Student: The target is an Hsp20/alpha crystallin family protein from unclassified Halobacteriales: MTDGGAEAVDVHEYDDEIRVVADVPGTSRDRIDVRCDGRAVAIRADRDGPPFVARVDLPAYVDDGSGELQFNNGVLEVTFDRDTDPANIGFH

The starting nanobody, numbered sequentially along its chain, is: QVQLVESGGGLVQAGGSLRLSCAASGSISSALRTGWYRQAPGKQRELVAAITSSGFTNYADSVKGRFTLSRDNAKNTVYLQMNSLKPEDTAVYYCNVEDFQDYWGQGTQVTVSS

This is the structural model for those sequences.
Amino acid sequence: MTDGGAEAVDVHEYDDEIRVVADVPGTSRDRIDVRCDGRAVAIRADRDGPPFVARVDLPAYVDDGSGELQFNNGVLEVTFDRDTDPANIGFH
Amino acid sequence: QVQLVESGGGLVQAGGSLRLSCAASGSISSALRTGWYRQAPGKQRELVAAITSSGFTNYADSVKGRFTLSRDNAKNTVYLQMNSLKPEDTAVYYCNVEDFQDYWGQGTQVTVSS
């Protein structure tokens, strides 16, 4: 439906982590949902107006269970540990 | 790749009830949002009911109090209980799952006769 209208996110790559950052004004932490499959992140935040929806491919593999979310002053940050185990690089 | 199969549609008299089911080929409990849309002939597809992974629910005003969305995560199935049906509820009902992609079922016809 609206895959081309995805909200913008910034992706920052570090040696041991990847950080996804988005401006999401008008919501609260309990209305933010994040999915990660190790290679991609999907974010939805419900708010009084249109929902925030974003999908982004990550530049490196991450541990999909490691996501830690912080939401301050309308800024969402989700941090994932980089997955350096060769068995987890995309042989599905 | 999640496949969605709707069932439970059919012909029913006004005031009656139907329960729609949507069986998913994989786990949908962690999907961003799961729900139902409908489309009547000559009209745009509209949201009927949806729930997010965090439990936030949304119902169209026209169905509040009459329709109830529920999930059975063990069966990867989403239900729409439709009570007090009216002829204006006649439409094709589509299951939708919002995750890394938007997934849609083929639709199930609901026809409410006066």

Tutor: All the structures and binding effects we discuss are predicted by computation, not measured in a laboratory.

Student: What does p.Phe100Met do in the binder's CDR3?

Tutor: Phe100 rests on target Arg35, Cys36, Asp37, Ala40, Val41 and Ala42, and makes a backbone hydrogen bond with target Arg55. The variant is predicted to bind worse. Methionine keeps all but the Cys36 contact, so it may fill this patch less well in this pose. The starting design remains our template, the best so far.

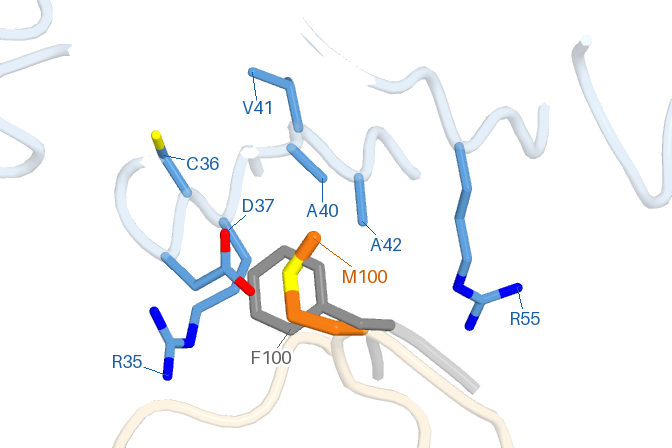
p.Phe100Met near target Arg35, Cys36 and Ala42, with the old side chain gray, the new one orange and target residues blue. Each close-up shows one of several predicted models, with close polar atoms joined by dashes; the description keeps to bonds found in a majority of the models.

Student: What about p.Thr52Tyr in CDR2?

Tutor: Thr52 only grazes target Asp33 and Asp46. The variant ranks far worse, with no reliable pose. Perhaps the large ring is hard to accommodate with the rest of the interface unchanged.

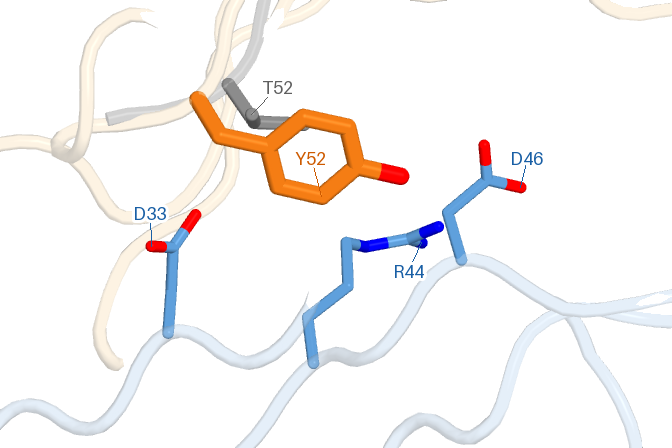
p.Thr52Tyr near target Asp33, Arg44 and Asp46.

Student: And p.Phe100Lys, at the ring covering target Arg35 through Ala42?

Tutor: It is predicted to be strongly deleterious, and the binder cannot be placed with confidence. Lysine probably suffers from bringing positive charge onto a partly nonpolar patch beside target Arg35.

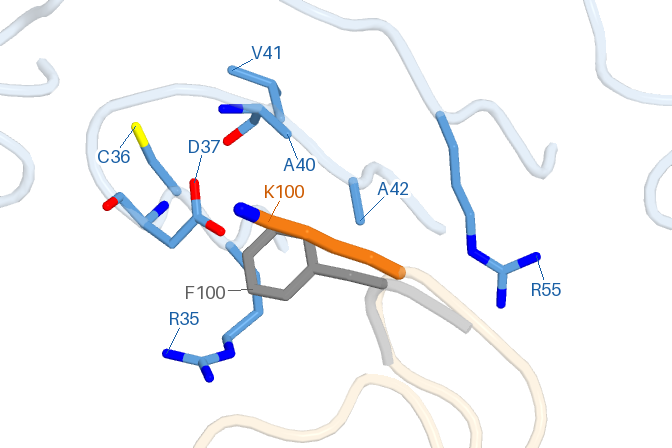
p.Phe100Lys, overlaid on the template's pose, near target Arg35, Ala40 and Ala42.

Student: Suppose we combine p.Glu98Trp and p.Phe100Met in CDR3.

Tutor: Glu98 forms a salt bridge with target Arg44, and Phe100 covers the patch just described. The pair comes out far behind in the prediction, without a dependable pose. Losing the bridge may add to methionine's cost here.

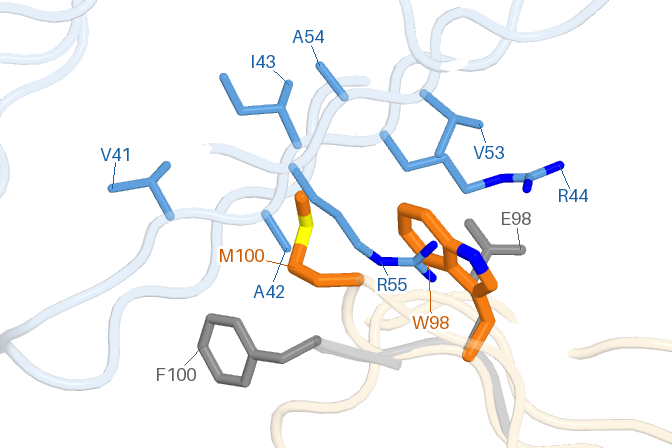
p.Glu98Trp and p.Phe100Met, overlaid on the template's pose, near target Ala42, Arg44 and Arg55.

Student: How does p.Leu32Glu fare in CDR1?

Tutor: Leu32 lies against target Asp33, Val34, Arg35, Ala42 and Arg44. The variant scores far below the template, and its placement is uncertain. Despite the nearby arginines, a partly buried carboxylate beside target Asp33 is probably a poor substitute for nonpolar packing.

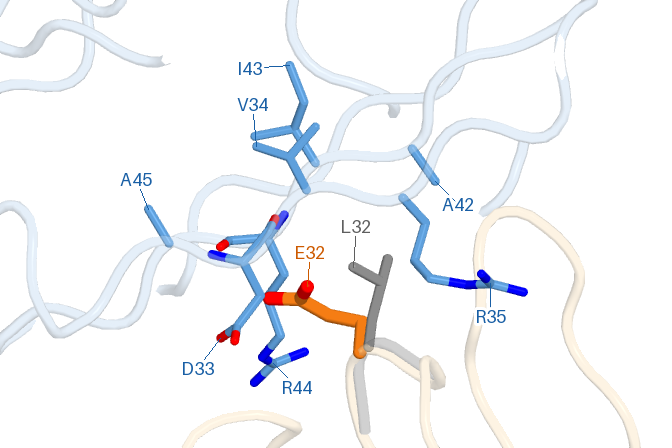
p.Leu32Glu, overlaid on the template's pose, near target Asp33, Arg35 and Arg44.

Student: What about p.Asp102Phe in CDR3?

Tutor: Asp102 makes a salt bridge with target Arg55. The variant is predicted to bind much worse, with no convincing pose. That charge pair may help anchor the starting arrangement.

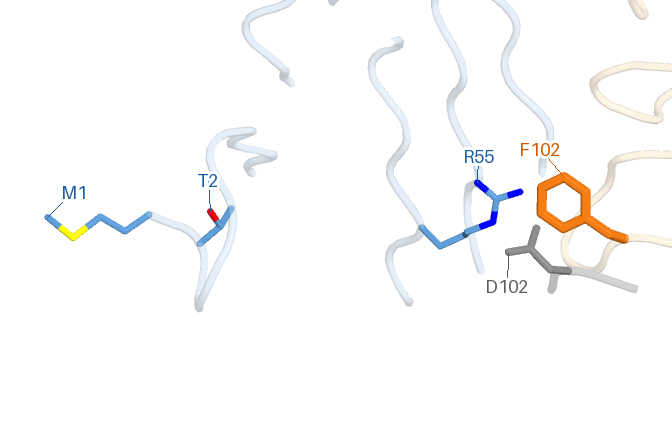
p.Asp102Phe near target Met1, Thr2 and Arg55.

Student: What if p.Thr52Tyr, p.Glu98Trp and p.Phe100Met come together?

Tutor: Thr52 skims target Asp33 and Asp46, Glu98 pairs with target Arg44, and Phe100 covers the patch around target Ala40. This variant is predicted to bind better and becomes the template.

The pose shifts. Tyr52 meets target Asp30, Arg31, Asp33 and Asp46, hydrogen bonding to the last. Trp98 spreads across target Asp33, Arg35, Ala42, Ile43 and Arg44, while Met100 covers the old patch without the bond to target Arg55. Binder Arg33 gains a salt bridge to target Asp46, and binder Ser53 and Ser54 gain hydrogen bonds to target Asp33 and Asp30. Binder Ser30 lets go of target Arg35, and binder Leu32 of target Asp33.

The tyrosine alone and the other two as a pair rank far worse, so the replacements seem to depend on each other, probably through the shifted pose.

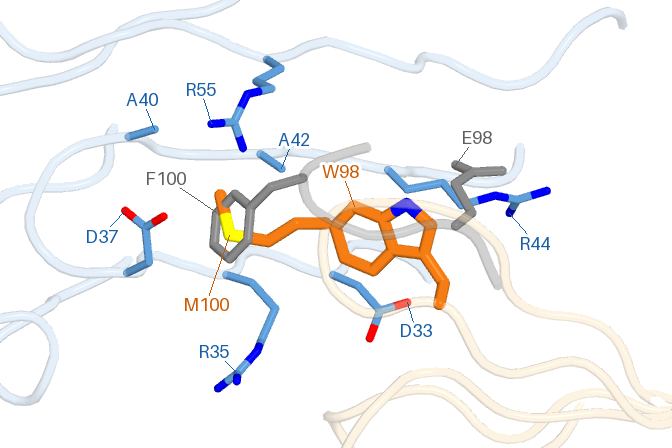
p.Glu98Trp and p.Phe100Met near target Asp33, Arg35, Ala42 and Arg44.

Student: From this template, what does p.Tyr52Asn do?

Tutor: Tyr52 has the hydrogen bond to target Asp46 and the packing around it. The variant ranks far worse and yields no trustworthy pose. Asparagine can hydrogen bond too, but probably lacks the reach and surface of the ring.

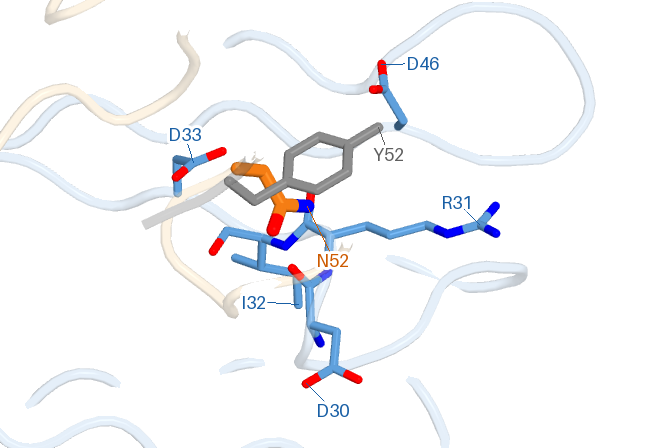
p.Tyr52Asn, overlaid on the template's pose, near target Arg31, Asp33 and Asp46.

Student: And p.Ser54Gly in CDR2 with p.Asp99Leu in CDR3?

Tutor: Ser54 hydrogen bonds to the backbone of target Asp30, and Asp99 forms a salt bridge with target Arg35. Together the replacements are predicted to be strongly deleterious, leaving the pose unresolved. Both remove a polar group, and either loss could be responsible.

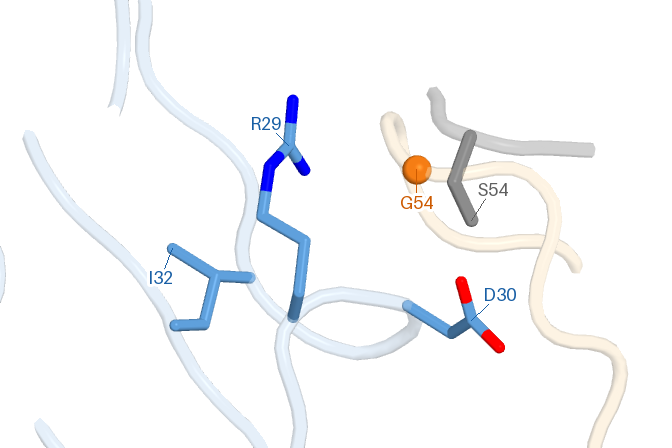
p.Ser54Gly, overlaid on the template's pose, near target Arg29, Asp30 and Ile32.

Student: How about p.Ser30Asn in CDR1 with p.Asn58Ser in CDR2?

Tutor: Ser30 now has no steady partner, and Asn58 only brushes target Arg31. The variant comes out ahead in the prediction, so both carry forward. The new residues touch no more than the old, and binder Met100 loses target Val41, so the contacts do not explain the gain.

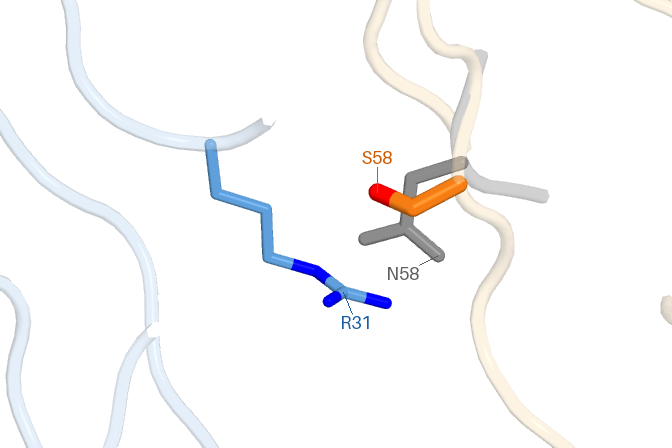
p.Asn58Ser near target Arg31.

Student: What happens with p.Arg33Phe in CDR1 and p.Trp98Glu?

Tutor: Binder Arg33 bridges to target Asp46 and lies against target Asp33 and the like-charged Arg44. Trp98 spans the target strands from Asp33 to Arg44. The pair scores far below the template, with no reliable pose. Losing the bridge and the broad ring probably outweighs any relief of charge repulsion, though their shares cannot be separated.

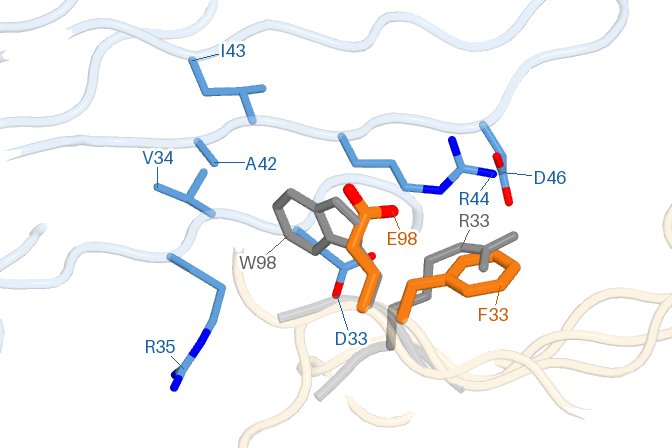
p.Arg33Phe and p.Trp98Glu, overlaid on the template's pose, near target Asp33, Arg44 and Asp46.

Student: And p.Thr34Val in CDR1?

Tutor: Thr34 makes no lasting contact with the target. The replacement is predicted to be beneficial and joins the template. Valine makes none either, so the contacts offer no explanation. Exchanging a hydroxyl for a methyl might improve the nanobody's own packing.

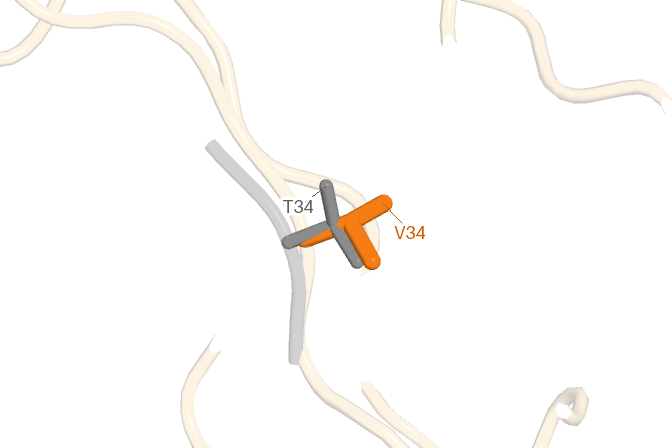
p.Thr34Val, with no target residue close enough to be drawn.

Student: What about p.Ser53Tyr in CDR2?

Tutor: Ser53 makes both side-chain and backbone hydrogen bonds with target Asp33. The variant is predicted to bind much worse. Tyrosine touches that aspartate but keeps only the backbone bond. The pose shifts, separating binder Ser54 from target Asp30 and binder Met100 from target Cys36, which suggests the ring is too bulky here.

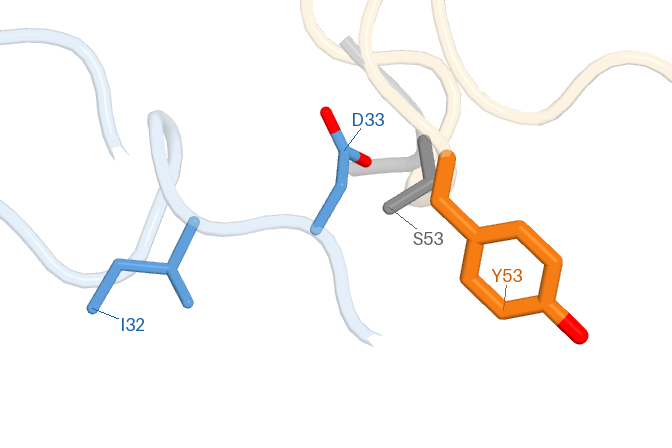
p.Ser53Tyr near target Ile32 and Asp33.

Student: Suppose we make p.Val34Thr, p.Ser54Asn and p.Trp98Leu.

Tutor: Val34 has no steady target contact, Ser54 holds the backbone of target Asp30, and Trp98 covers the target strands. The variant comes out far behind in the prediction, without a settled pose. It undoes a favorable replacement and alters two contact residues, so all three may contribute.

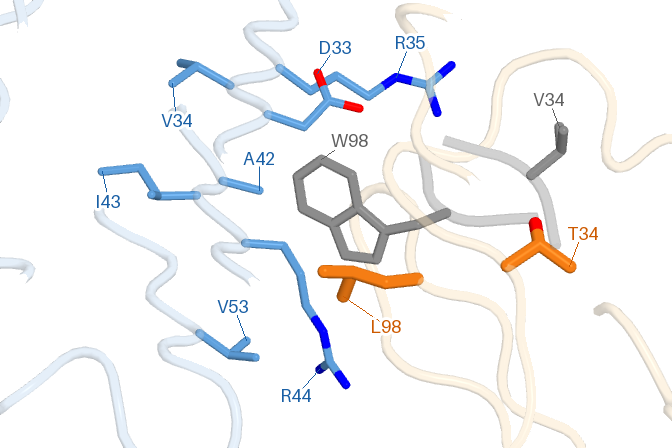
p.Val34Thr and p.Trp98Leu, overlaid on the template's pose, with target Arg35, Ala42 and Arg44.

Student: How does p.Met100Leu compare?

Tutor: Met100 touches target Arg35, Cys36, Asp37, Ala40 and Ala42. The variant ranks worse. Leucine retains only Arg35 and Cys36, probably because its shorter, branched chain cannot reach the alanines.

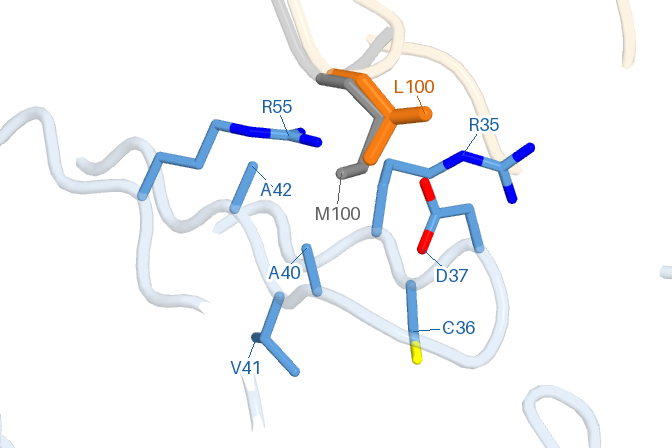
p.Met100Leu near target Arg35, Cys36, Ala40 and Ala42.

Student: And p.Tyr52Arg with p.Ser54Asn?

Tutor: Tyr52 lies on target Arg31, Asp33 and Asp46, bonding to Asp46, while Ser54 bonds to target Asp30. The pair is predicted to be strongly deleterious. Arg52 forms salt bridges with target Asp33 and Asp46 and a hydrogen bond to the backbone of target Arg31, but Asn54 has no steady partner.

The pose shifts, bringing binder framework residues Tyr37 and Leu47 to target Asp46. Binder Tyr37 loses its hydrogen bond to target Arg44, and binder Ser53 its backbone bond to target Asp33. The new charge pairs apparently cannot compensate, though neither replacement can be blamed individually.

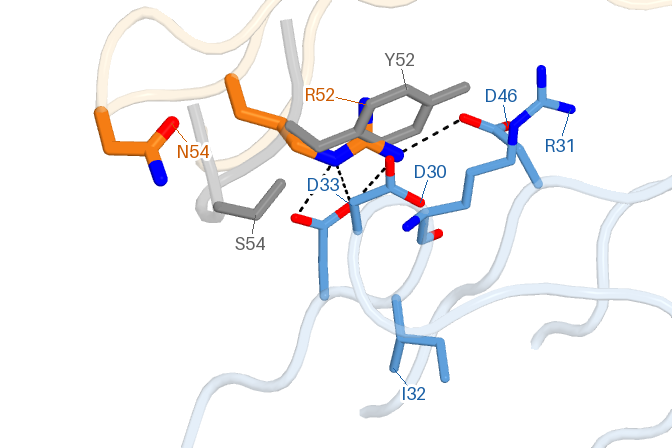
p.Tyr52Arg and p.Ser54Asn near target Asp30, Asp33 and Asp46.

Student: What about p.Trp98Arg with p.Asp99Glu?

Tutor: Trp98 lies across target Arg35, Arg44 and their neighbors, and Asp99 pairs with target Arg35. The variant scores far below the template, and no pose is convincing. Positive charge between two target arginines is a plausible cause, but the longer acid may also fit poorly.

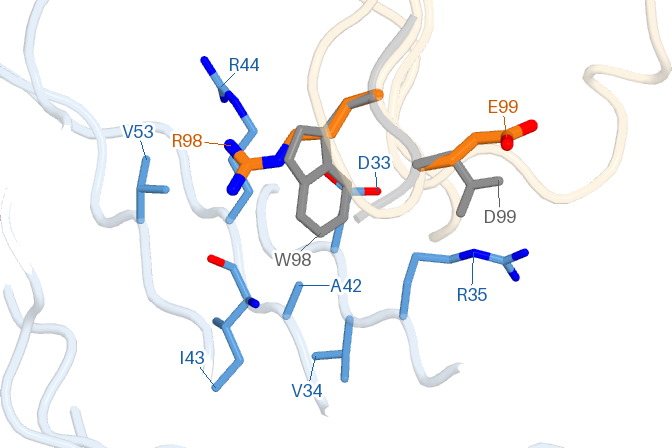
p.Trp98Arg and p.Asp99Glu, overlaid on the template's pose, near target Asp33, Arg35 and Arg44.

Student: What if we make p.Ser58Asn and p.Met100Phe?

Tutor: Ser58 grazes target Arg31, and Met100 covers the patch around target Ala40. The pair is predicted to be neutral, so the template stays. Asn58 makes the same light contact, while Phe100 adds target Val41 and Arg55. Either residue seems workable at 100 in this setting, though the two replacements could offset each other.

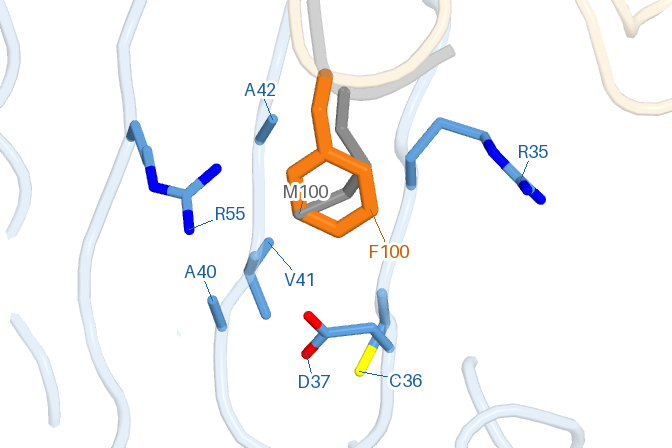
p.Met100Phe near target Arg35, Val41, Ala42 and Arg55.

Student: And p.Trp98Phe?

Tutor: Trp98 rests on target Asp33, Arg35, Ala42, Ile43 and Arg44. The variant ranks about the same, and tryptophan is kept. Phenylalanine touches the same residues, and binder Asp102 gains a salt bridge with target Arg44. A flat aromatic face, able to lie against arginine side chains, seems to be what counts.

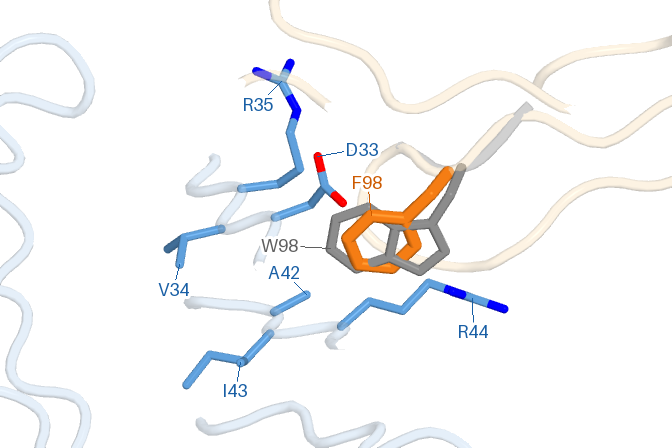
p.Trp98Phe near target Arg35, Ala42 and Arg44.

Student: Which design is best overall?

Tutor: The one carrying p.Ser30Asn, p.Thr34Val, p.Thr52Tyr, p.Asn58Ser, p.Glu98Trp and p.Phe100Met. It is predicted to bind far better than the start, with a confidently modelled interface. Its sequence is: QVQLVESGGGLVQAGGSLRLSCAASGSISNALRVGWYRQAPGKQRELVAAIYSSGFTSYADSVKGRFTLSRDNAKNTVYLQMNSLKPEDTAVYYCNVWDMQDYWGQGTQVTVSS

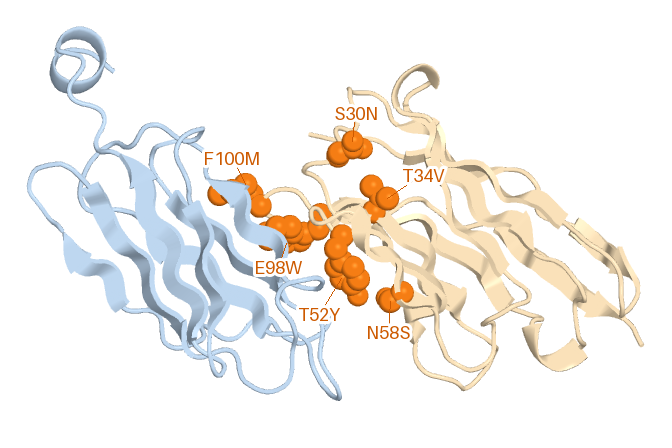
The whole final complex, with the target pale blue, the binder pale orange and side chains that differ from the start as orange spheres.

Student: So what does this target want from a binder?

Tutor: The predictions favor an aromatic residue at binder position 98, over the strands bearing target Arg35 and Arg44, together with tyrosine at 52 reaching target Asp46. These help only in combination. Beside them, methionine or phenylalanine at 100 covers target Ala40 and Ala42, and valine is preferred at 34, away from the interface.

The favored design also keeps binder Leu32 and Asp99 against target Arg35, binder Arg33 paired with target Asp46, and binder Tyr37 bonded to target Arg44. Small serines at binder 53 and 54 hydrogen bond to target Asp33 and Asp30.

The predictions argue against a bulky ring at binder 53, asparagine at 52, and leucine or lysine at 100. In the starting pose, they also disfavor glutamate at 32 and phenylalanine in place of Asp102. Charge at 98 looks unfavorable in the shifted pose, although it appears there only alongside other replacements.